# Swap by swap along a nanobody interface

The target is a dinitrogenase iron-molybdenum cofactor biosynthesis protein from Bacteroidota.

Target sequence: MKIAFAIQKQEGWDSIINSRFGRTENFALYDEKSDSFSYKSNEENVDAGHGAGIQASQIVVNFGAEVVITGGSYGPKAFDVLKAAKIKTFSQVGEITLKEAYKNFKANKYSETLESDK

Starting nanobody, numbered sequentially along the chain: QVQLVESGGGLVQAGGSLRLSCGASGTILEIQYGGWYRQASGKQRELVASILSIGIAIYADSVKGRFTISRDNAKNTVYLQMNSLKPEDTAVYYCKAGFDSGRGFLFYWGQGTQVTVSS

Backbone model:
């Protein structure tokens, strides 16, 4: 399974999850099959106005993620893109390590986000 | 480097139509994200429409049903068809395009084109 995480710095398992989806500094993609990380910078969107969530969603789509995890919530338009791309969304995990977020996700401690926060 | 060339702006009567074009040059990369923004005098720049690589179009509520975003991948060009134009659509319109460079995802802005809708 390929899982995208909204993260602050690119630090592998030690990366801190970002509460912001659209304005996160980076995305990490964890590929469970290869046990490896890849990264995409989102730093151009950190200070972006309208549409940052939509643009971040395009990055996650290009990553080939099946799941995305963020520390806070998704904007409504970002959520619409991710849902239409059939990417499962998980939110409200807090600003914990990627290792902790992944462990909790695999332990089924998070529920799939079924509606955006407005 | 990558350049976005905008065209199709101008002066039009209320109820009229305009078609904006944004062509990408200086790259072999295909547009993955296409977007149109506008900035009216004294206001913040706002998103008008986006088209994503998966073909989904997202619109601002104020333009739904009147504006259509589209693209032609063979021409590496994004379009905004603007119908039933209103004076409140008067603004500078900016193209934004996003590309997957392999190492990162990069966004570029066009220079802007003026759209003026007279009553």

Every structure and binding effect here is a computer prediction rather than a measurement.

## CDR3 and CDR2 against the target's helices

Problem: The binder's Phe107 rests on target Gln55, and its backbone hydrogen-bonds to target Glu44. In the model, does p.Phe107Trp tighten or loosen the complex?

Solution: It tightens the modelled complex. Trp107 gives up the hydrogen bond but lies against target Glu44, Gln55 and Ile59, so its larger ring probably buries more surface. This variant becomes the incumbent, the base for further swaps unless something beats it.

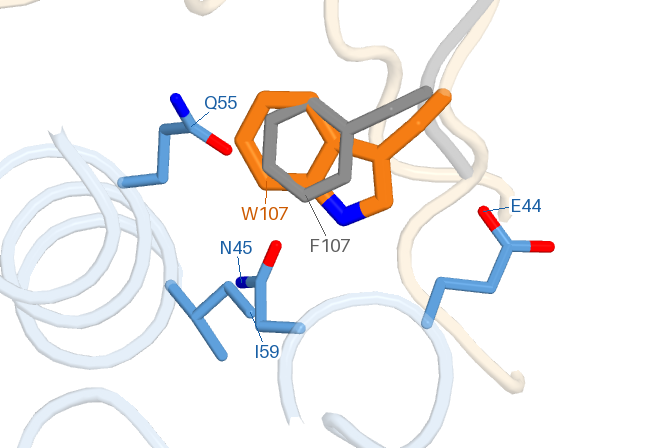
The p.Phe107Trp swap, old side chain gray and new orange, with target Glu44, Asn45, Gln55 and Ile59 in blue. The close-ups each come from a single predicted structure, whose polar contacts are dashed; the description keeps to bonds found in a majority of the models.

Problem: In CDR2, binder Ile58 touches target Ile54, Lys77 and Val81. Would p.Ile58Val improve on the incumbent?

Solution: No, it is predicted to be a lateral change, so Ile58 stays. Valine keeps target Ile54 and Lys77 but misses Val81, suggesting that this contact is dispensable.

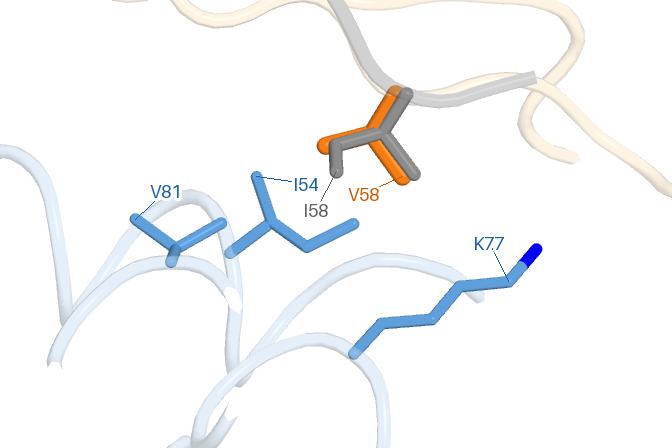
The p.Ile58Val swap beside target Ile54, Lys77 and Val81.

Problem: Binder Leu52, also in CDR2, nestles among target Ile54, Gln58 and Val81. What is your call on p.Leu52Ala: keep, cut or indifferent?

Solution: Cut; predicted binding worsens greatly. Alanine only grazes target Gln58 and Val81, probably leaving a gap that leucine fills.

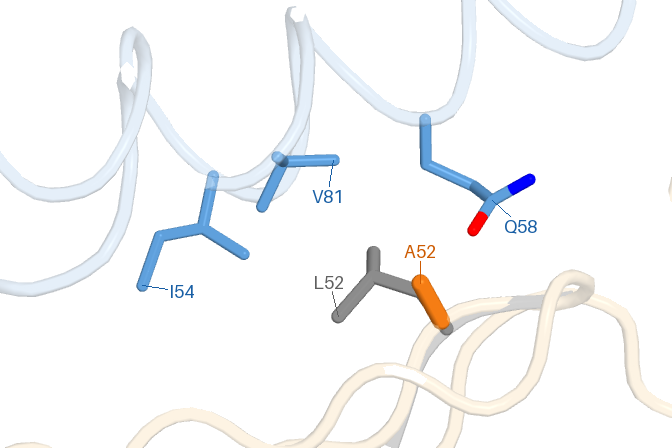
The p.Leu52Ala swap with target Ile54, Gln58 and Val81.

Problem: In CDR3, binder Asp100 forms a salt bridge with target Lys40 and touches target Asn62. Binder Tyr59 and Gly102 skim target Lys77 and Lys40, respectively. Do p.Tyr59Val, p.Asp100Leu and p.Gly102Val together make a weaker binder?

Solution: Yes, much weaker in the prediction, with no reliable placement on the target. Losing the salt bridge is a plausible cause, though this variant cannot separate the swaps.

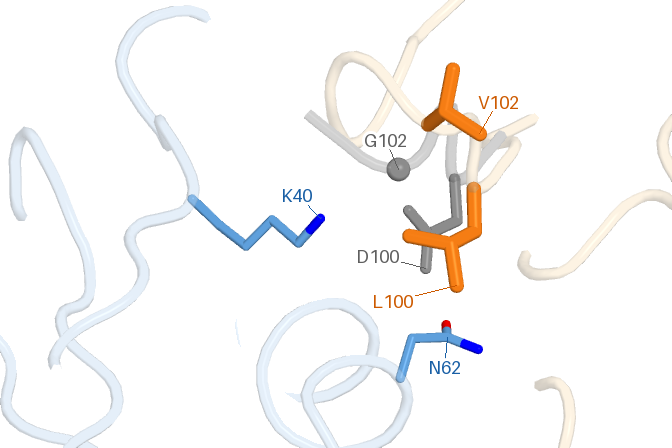
The p.Asp100Leu and p.Gly102Val swaps near target Lys40 and Asn62.

Problem: Binder Leu52 and Ile58 both touch target Ile54 and Val81, while CDR3's Arg103 brushes target Tyr39. Does combining p.Leu52Tyr, p.Ile58Leu and p.Arg103Lys weaken binding?

Solution: Yes, computed binding falls steeply, and no trustworthy complex emerges. Tyrosine may be too bulky for leucine's space, but no contacts confirm this.

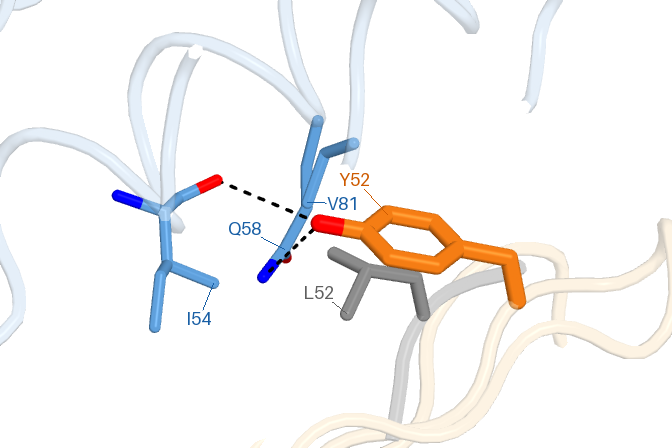
The p.Leu52Tyr swap among target Ile54, Gln58 and Val81.

Problem: Binder Asp100 pairs with target Lys40 and leans on target Asn62. With p.Asp100Leu alone, would the nanobody lose grip?

Solution: Yes, its predicted grip loosens sharply. Leucine still reaches target Asn62 but cannot form the salt bridge, so the negative charge appears to matter.

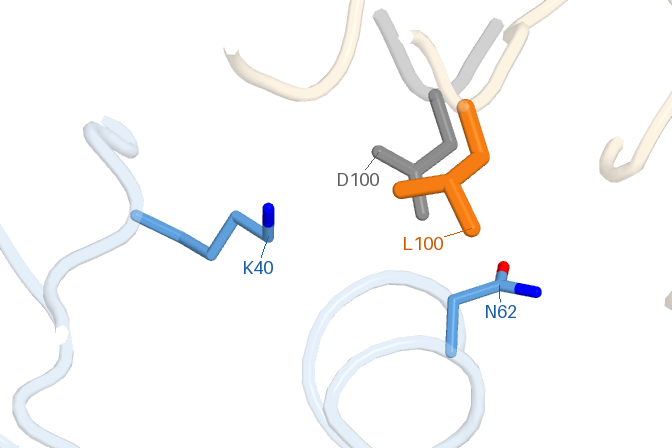
The p.Asp100Leu swap beside target Lys40 and Asn62.

## Around target Ile54 and the Tyr39 to Ser41 strand

Problem: In CDR1, binder Tyr33 covers target Gln55 and Gln58. In CDR2, Ser50 scarcely reaches target Ile54, while Leu52 sits against it. Do p.Tyr33Trp, p.Ser50Met and p.Leu52Ala tighten or loosen the modelled complex?

Solution: They loosen it greatly, leaving the model without a dependable arrangement. The p.Leu52Ala swap is already costly alone, so the other two cannot be judged.

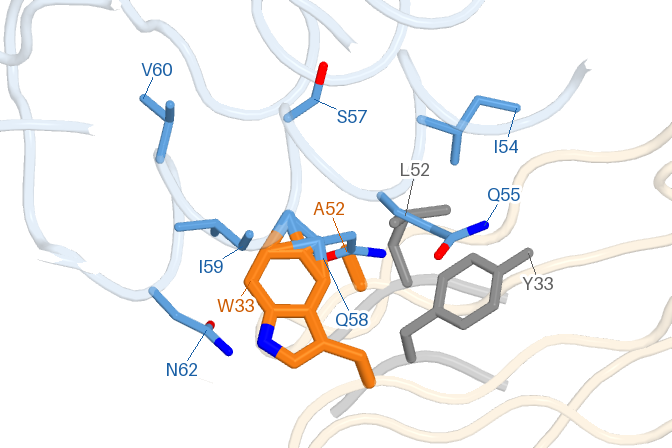
The p.Tyr33Trp and p.Leu52Ala swaps with target residues including Ile54, Gln55 and Gln58.

Problem: Binder Phe105 lies across target Gln58, Ile59 and Asn62. Binder Asp100 pairs with target Lys40, and binder Ser50 grazes target Ile54. Would p.Ser50Lys, p.Asp100Tyr and p.Phe105Leu improve on the incumbent?

Solution: No, they are a large predicted setback, with no credible docking. Crowding at position 50, the missing charge or the missing Phe105 ring could each contribute.

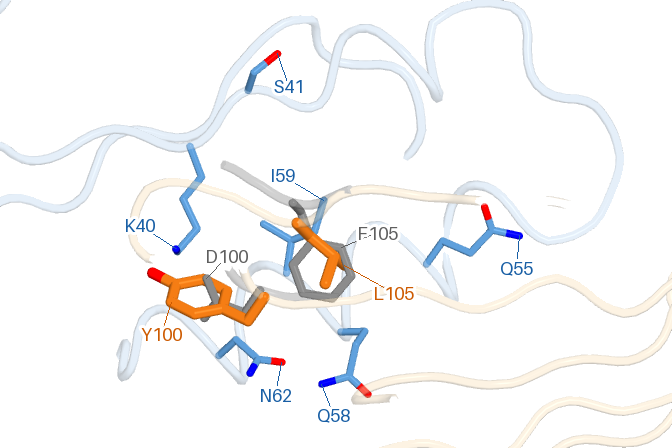
The p.Phe105Leu and p.Asp100Tyr swaps laid onto the earlier pose, near target Lys40, Gln58, Ile59 and Asn62.

Problem: Binder Arg103 and Gly104 only brush target Tyr39 and Lys40, respectively, while binder Ile58 meets target Ile54, Lys77 and Val81. What is your call on p.Ile58Val, p.Arg103Asp and p.Gly104Arg: keep, cut or indifferent?

Solution: Keep; predicted binding improves, and all three swaps enter the incumbent. Asp103 makes a backbone-to-backbone hydrogen bond with target Ser41. Arg104 rests on that serine and forms a salt bridge with target Glu44, while Val58 retains target Ile54 and Lys77. Since p.Ile58Val alone is neutral, the CDR3 pair probably supplies the gain, though neither member is tested separately.

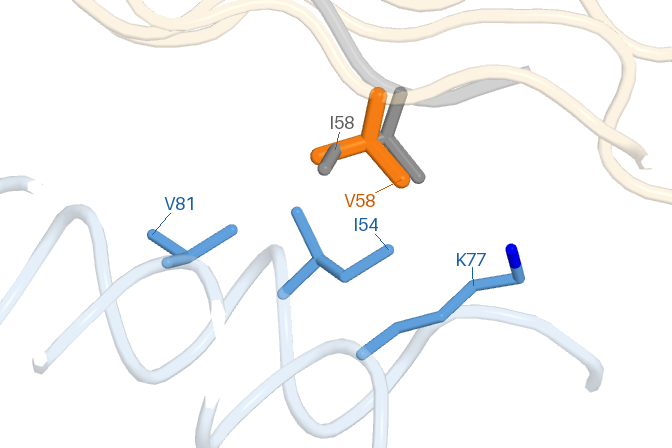
The p.Ile58Val swap with target Ile54, Lys77 and Val81.

Problem: Binder Ser50 makes only glancing contact with target Ile54. Does p.Ser50Lys alone make a weaker binder?

Solution: Yes, far weaker in the model, which cannot place it with confidence. There is probably no room here for a long, charged side chain.

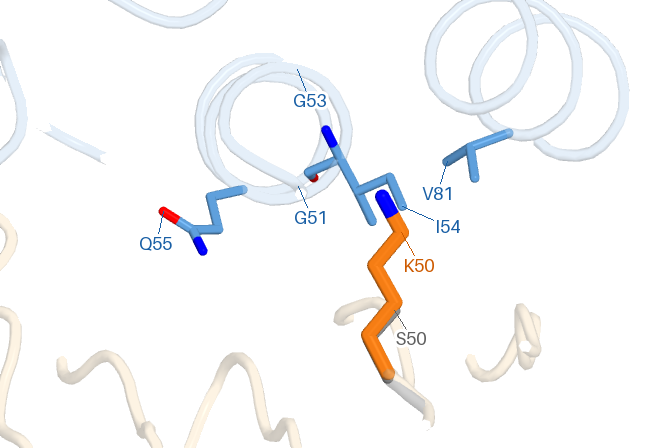
The p.Ser50Lys swap laid onto the earlier pose, near target Gly51, Ile54, Gln55 and Val81.

## Target Gln55, Gln58 and the Glu44 loop

Problem: Binder Tyr33 now covers target Ile54, Gln55 and Gln58. Binder Ser53 hydrogen-bonds to target Gln58 through backbone and side chain, and binder Arg104 pairs with target Glu44. Do p.Tyr33Leu, p.Ser53Arg and p.Arg104Lys weaken binding?

Solution: Yes, predicted binding drops heavily. Leu33 keeps the same neighbors, but Arg53 loses serine's hydrogen bonds and Lys104 misses the salt bridge. Hydrogen bonds from binder Gln32 to target Asn62 and binder Tyr37 to target Gln55 also vanish. These combined polar losses likely explain the drop.

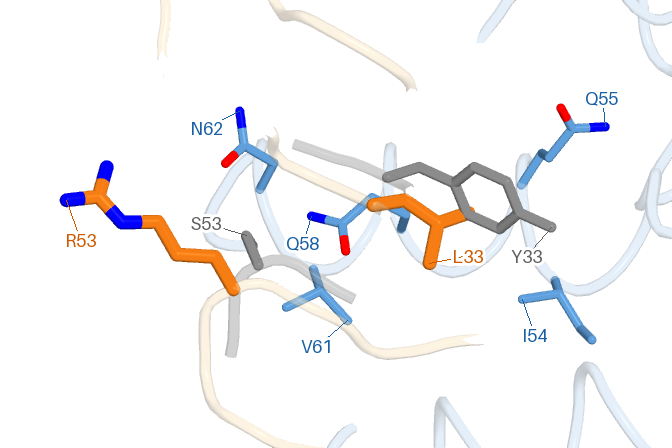
The p.Tyr33Leu and p.Ser53Arg swaps near target Ile54, Gln55, Gln58 and Asn62.

Problem: Binder Ile56 touches target Ala84 and Ala85, and binder Leu106 skims target Glu44. Binder Trp107 now hydrogen-bonds to target Asn42 and rests on target Asn45 and Gln55. Would a variant with p.Ile56Phe, p.Leu106Arg and p.Trp107Gln lose grip?

Solution: Yes, its computed grip loosens greatly. Yet Phe56 meets target Asp80, Val81 and Ala84, Arg106 forms a salt bridge with target Glu44, and Gln107 hydrogen-bonds to target Glu44, Asn45 and Gln55. These contacts do not explain the loss; perhaps new polar bonds cannot replace the tryptophan ring.

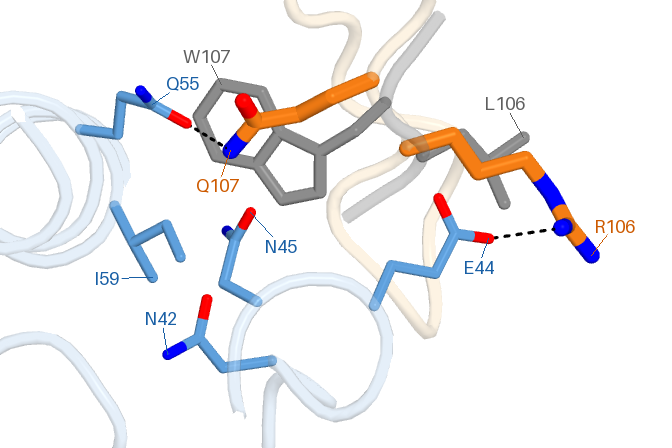
The p.Trp107Gln and p.Leu106Arg swaps near target Asn42, Glu44, Asn45 and Gln55.

Problem: Binder Val58 touches target Ile54 and Lys77, and binder Asp100 bonds to target Lys40 and Asn62. Binder Phe105 spans target Lys40, Gln58, Ile59 and Asn62. Do p.Val58Lys, p.Asp100Leu and p.Phe105Tyr tighten or loosen the modelled complex?

Solution: They loosen it severely, and the predicted orientation is unreliable. Given its earlier effect alone, p.Asp100Leu may be explanation enough.

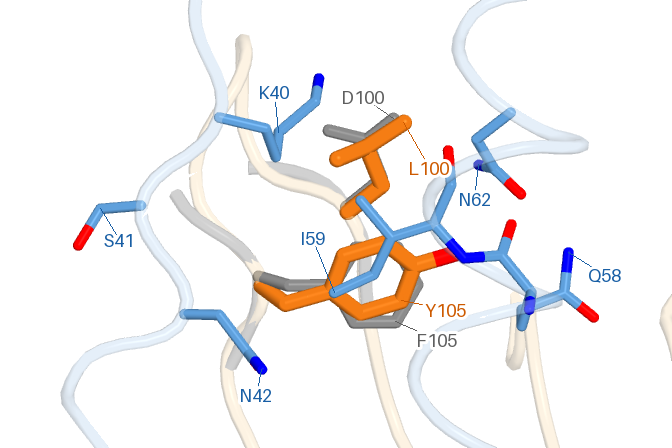
The p.Phe105Tyr and p.Asp100Leu swaps laid onto the earlier pose, near target Lys40, Ser41, Ile59 and Asn62.

## The helical face from target Ile54 to Ala85

Problem: Binder Val58 sits against target Ile54 and Lys77. Would p.Val58Asn improve on the incumbent?

Solution: No, it is a predicted setback. Asparagine keeps only target Ile54. With isoleucine and valine about equal here, the site seems to prefer a nonpolar side chain to an amide.

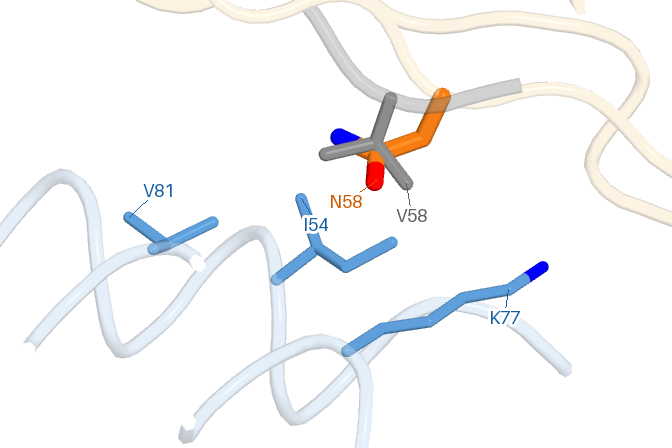
The p.Val58Asn swap beside target Ile54, Lys77 and Val81.

Problem: The binder's own Ile54, in CDR2, touches target Val61 and Ala85. What is your call on p.Ile54Val: keep, cut or indifferent?

Solution: Cut; modelled binding worsens. Valine loses target Ala85 and hardly reaches target Val61, and some CDR3 packing slips too. The extra carbon that position 58 can spare appears useful here.

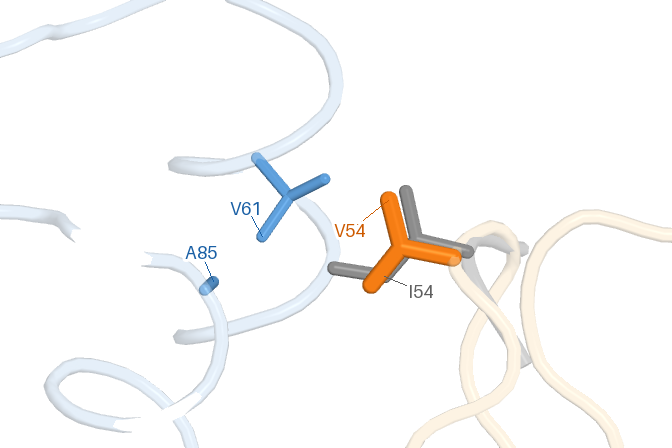
The binder's p.Ile54Val swap with target Val61 and Ala85.

Problem: Binder Tyr33 lies over target Ile54, Gln55 and Gln58. Does p.Tyr33Thr make a weaker binder?

Solution: Yes, it is predicted to be far weaker, with no convincing bound structure. Threonine is probably too short to cover this stretch of helix.

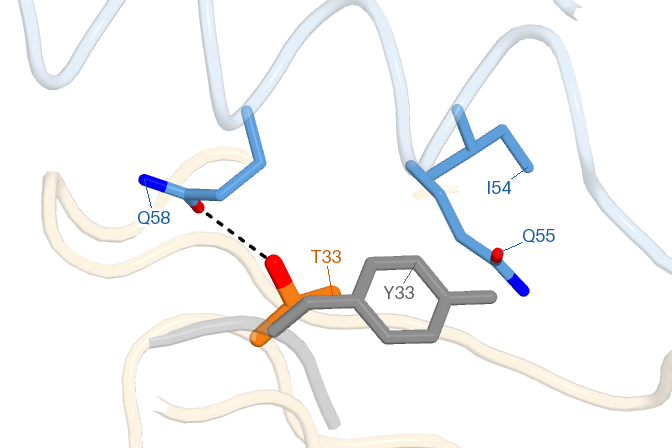
The p.Tyr33Thr swap beside target Ile54, Gln55 and Gln58.

Problem: Binder Ser53 hydrogen-bonds to target Gln58, and CDR3's Lys96 to target Asn45 and Gln55. Binder Val58 touches target Ile54 and Lys77. Do p.Ser53Val, p.Val58Phe and p.Lys96Arg weaken binding?

Solution: Yes, by a wide margin in the prediction. Phe58 adds target Val81, and Arg96 adds a hydrogen bond to the backbone of target Glu44 but stops packing against target Gln55. Val53 keeps only its backbone bond. The missing hydroxyl or disturbed packing nearby may be responsible, but no swap is isolated.

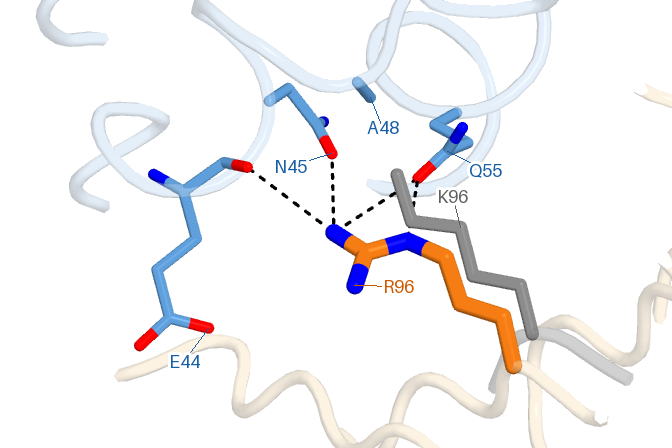
The p.Lys96Arg swap with target Glu44, Asn45, Ala48 and Gln55.

Problem: The ring of binder Tyr33 rests on target Ile54, Gln55 and Gln58. Would a p.Tyr33Pro variant lose grip?

Solution: Yes, its expected grip loosens drastically, and its position on the target is uncertain. Proline, like threonine, probably lacks the reach, and it may also distort CDR1.

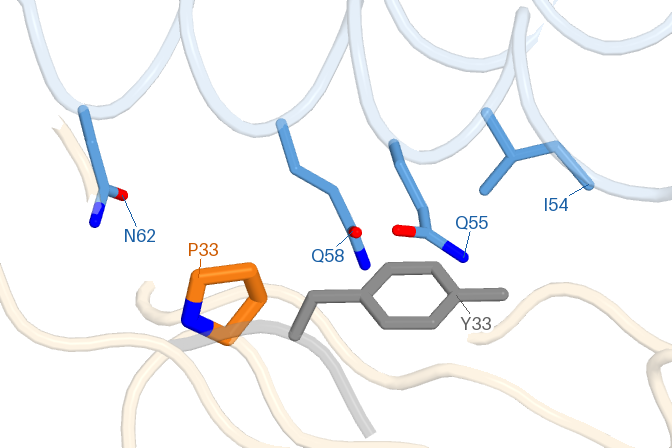
The p.Tyr33Pro swap near target Ile54, Gln55, Gln58 and Asn62.

## The whole interface

The best design carries p.Ile58Val, p.Arg103Asp, p.Gly104Arg and p.Phe107Trp. It is predicted to bind far better than the start, with moderate confidence in the modelled interface.

Final sequence: QVQLVESGGGLVQAGGSLRLSCGASGTILEIQYGGWYRQASGKQRELVASILSIGIAVYADSVKGRFTISRDNAKNTVYLQMNSLKPEDTAVYYCKAGFDSGDRFLWYWGQGTQVTVSS

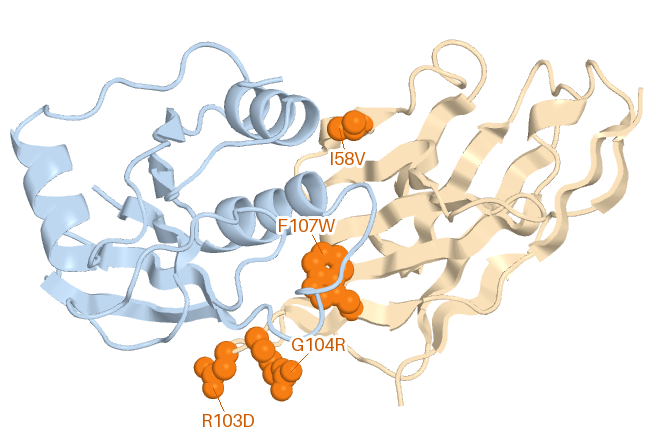
The final complex, target pale blue and binder pale orange, with side chains that differ from the start as orange spheres.

Against the target's helices, the predictions favor well-fitted packing from the binder: tyrosine at 33, leucine at 52, isoleucine at 54, valine or isoleucine at 58, and tryptophan at 107. Binder Ser53 and Phe105 also look valuable, though they are only changed alongside other residues.

Along the target's strand and adjoining loop, they favor complementary charges and backbone pairing. Binder Asp100 meets target Lys40, while the binder's Asp103 and Arg104 together engage target Ser41 and Glu44.

They disfavor lysine in place of the binder's small Ser50, short side chains at 33, 52 or 54, a polar amide at 58, and removal of the charge at 100. They also warn against judging by new contacts alone, since a variant can gain polar bonds and still be predicted to bind much less well.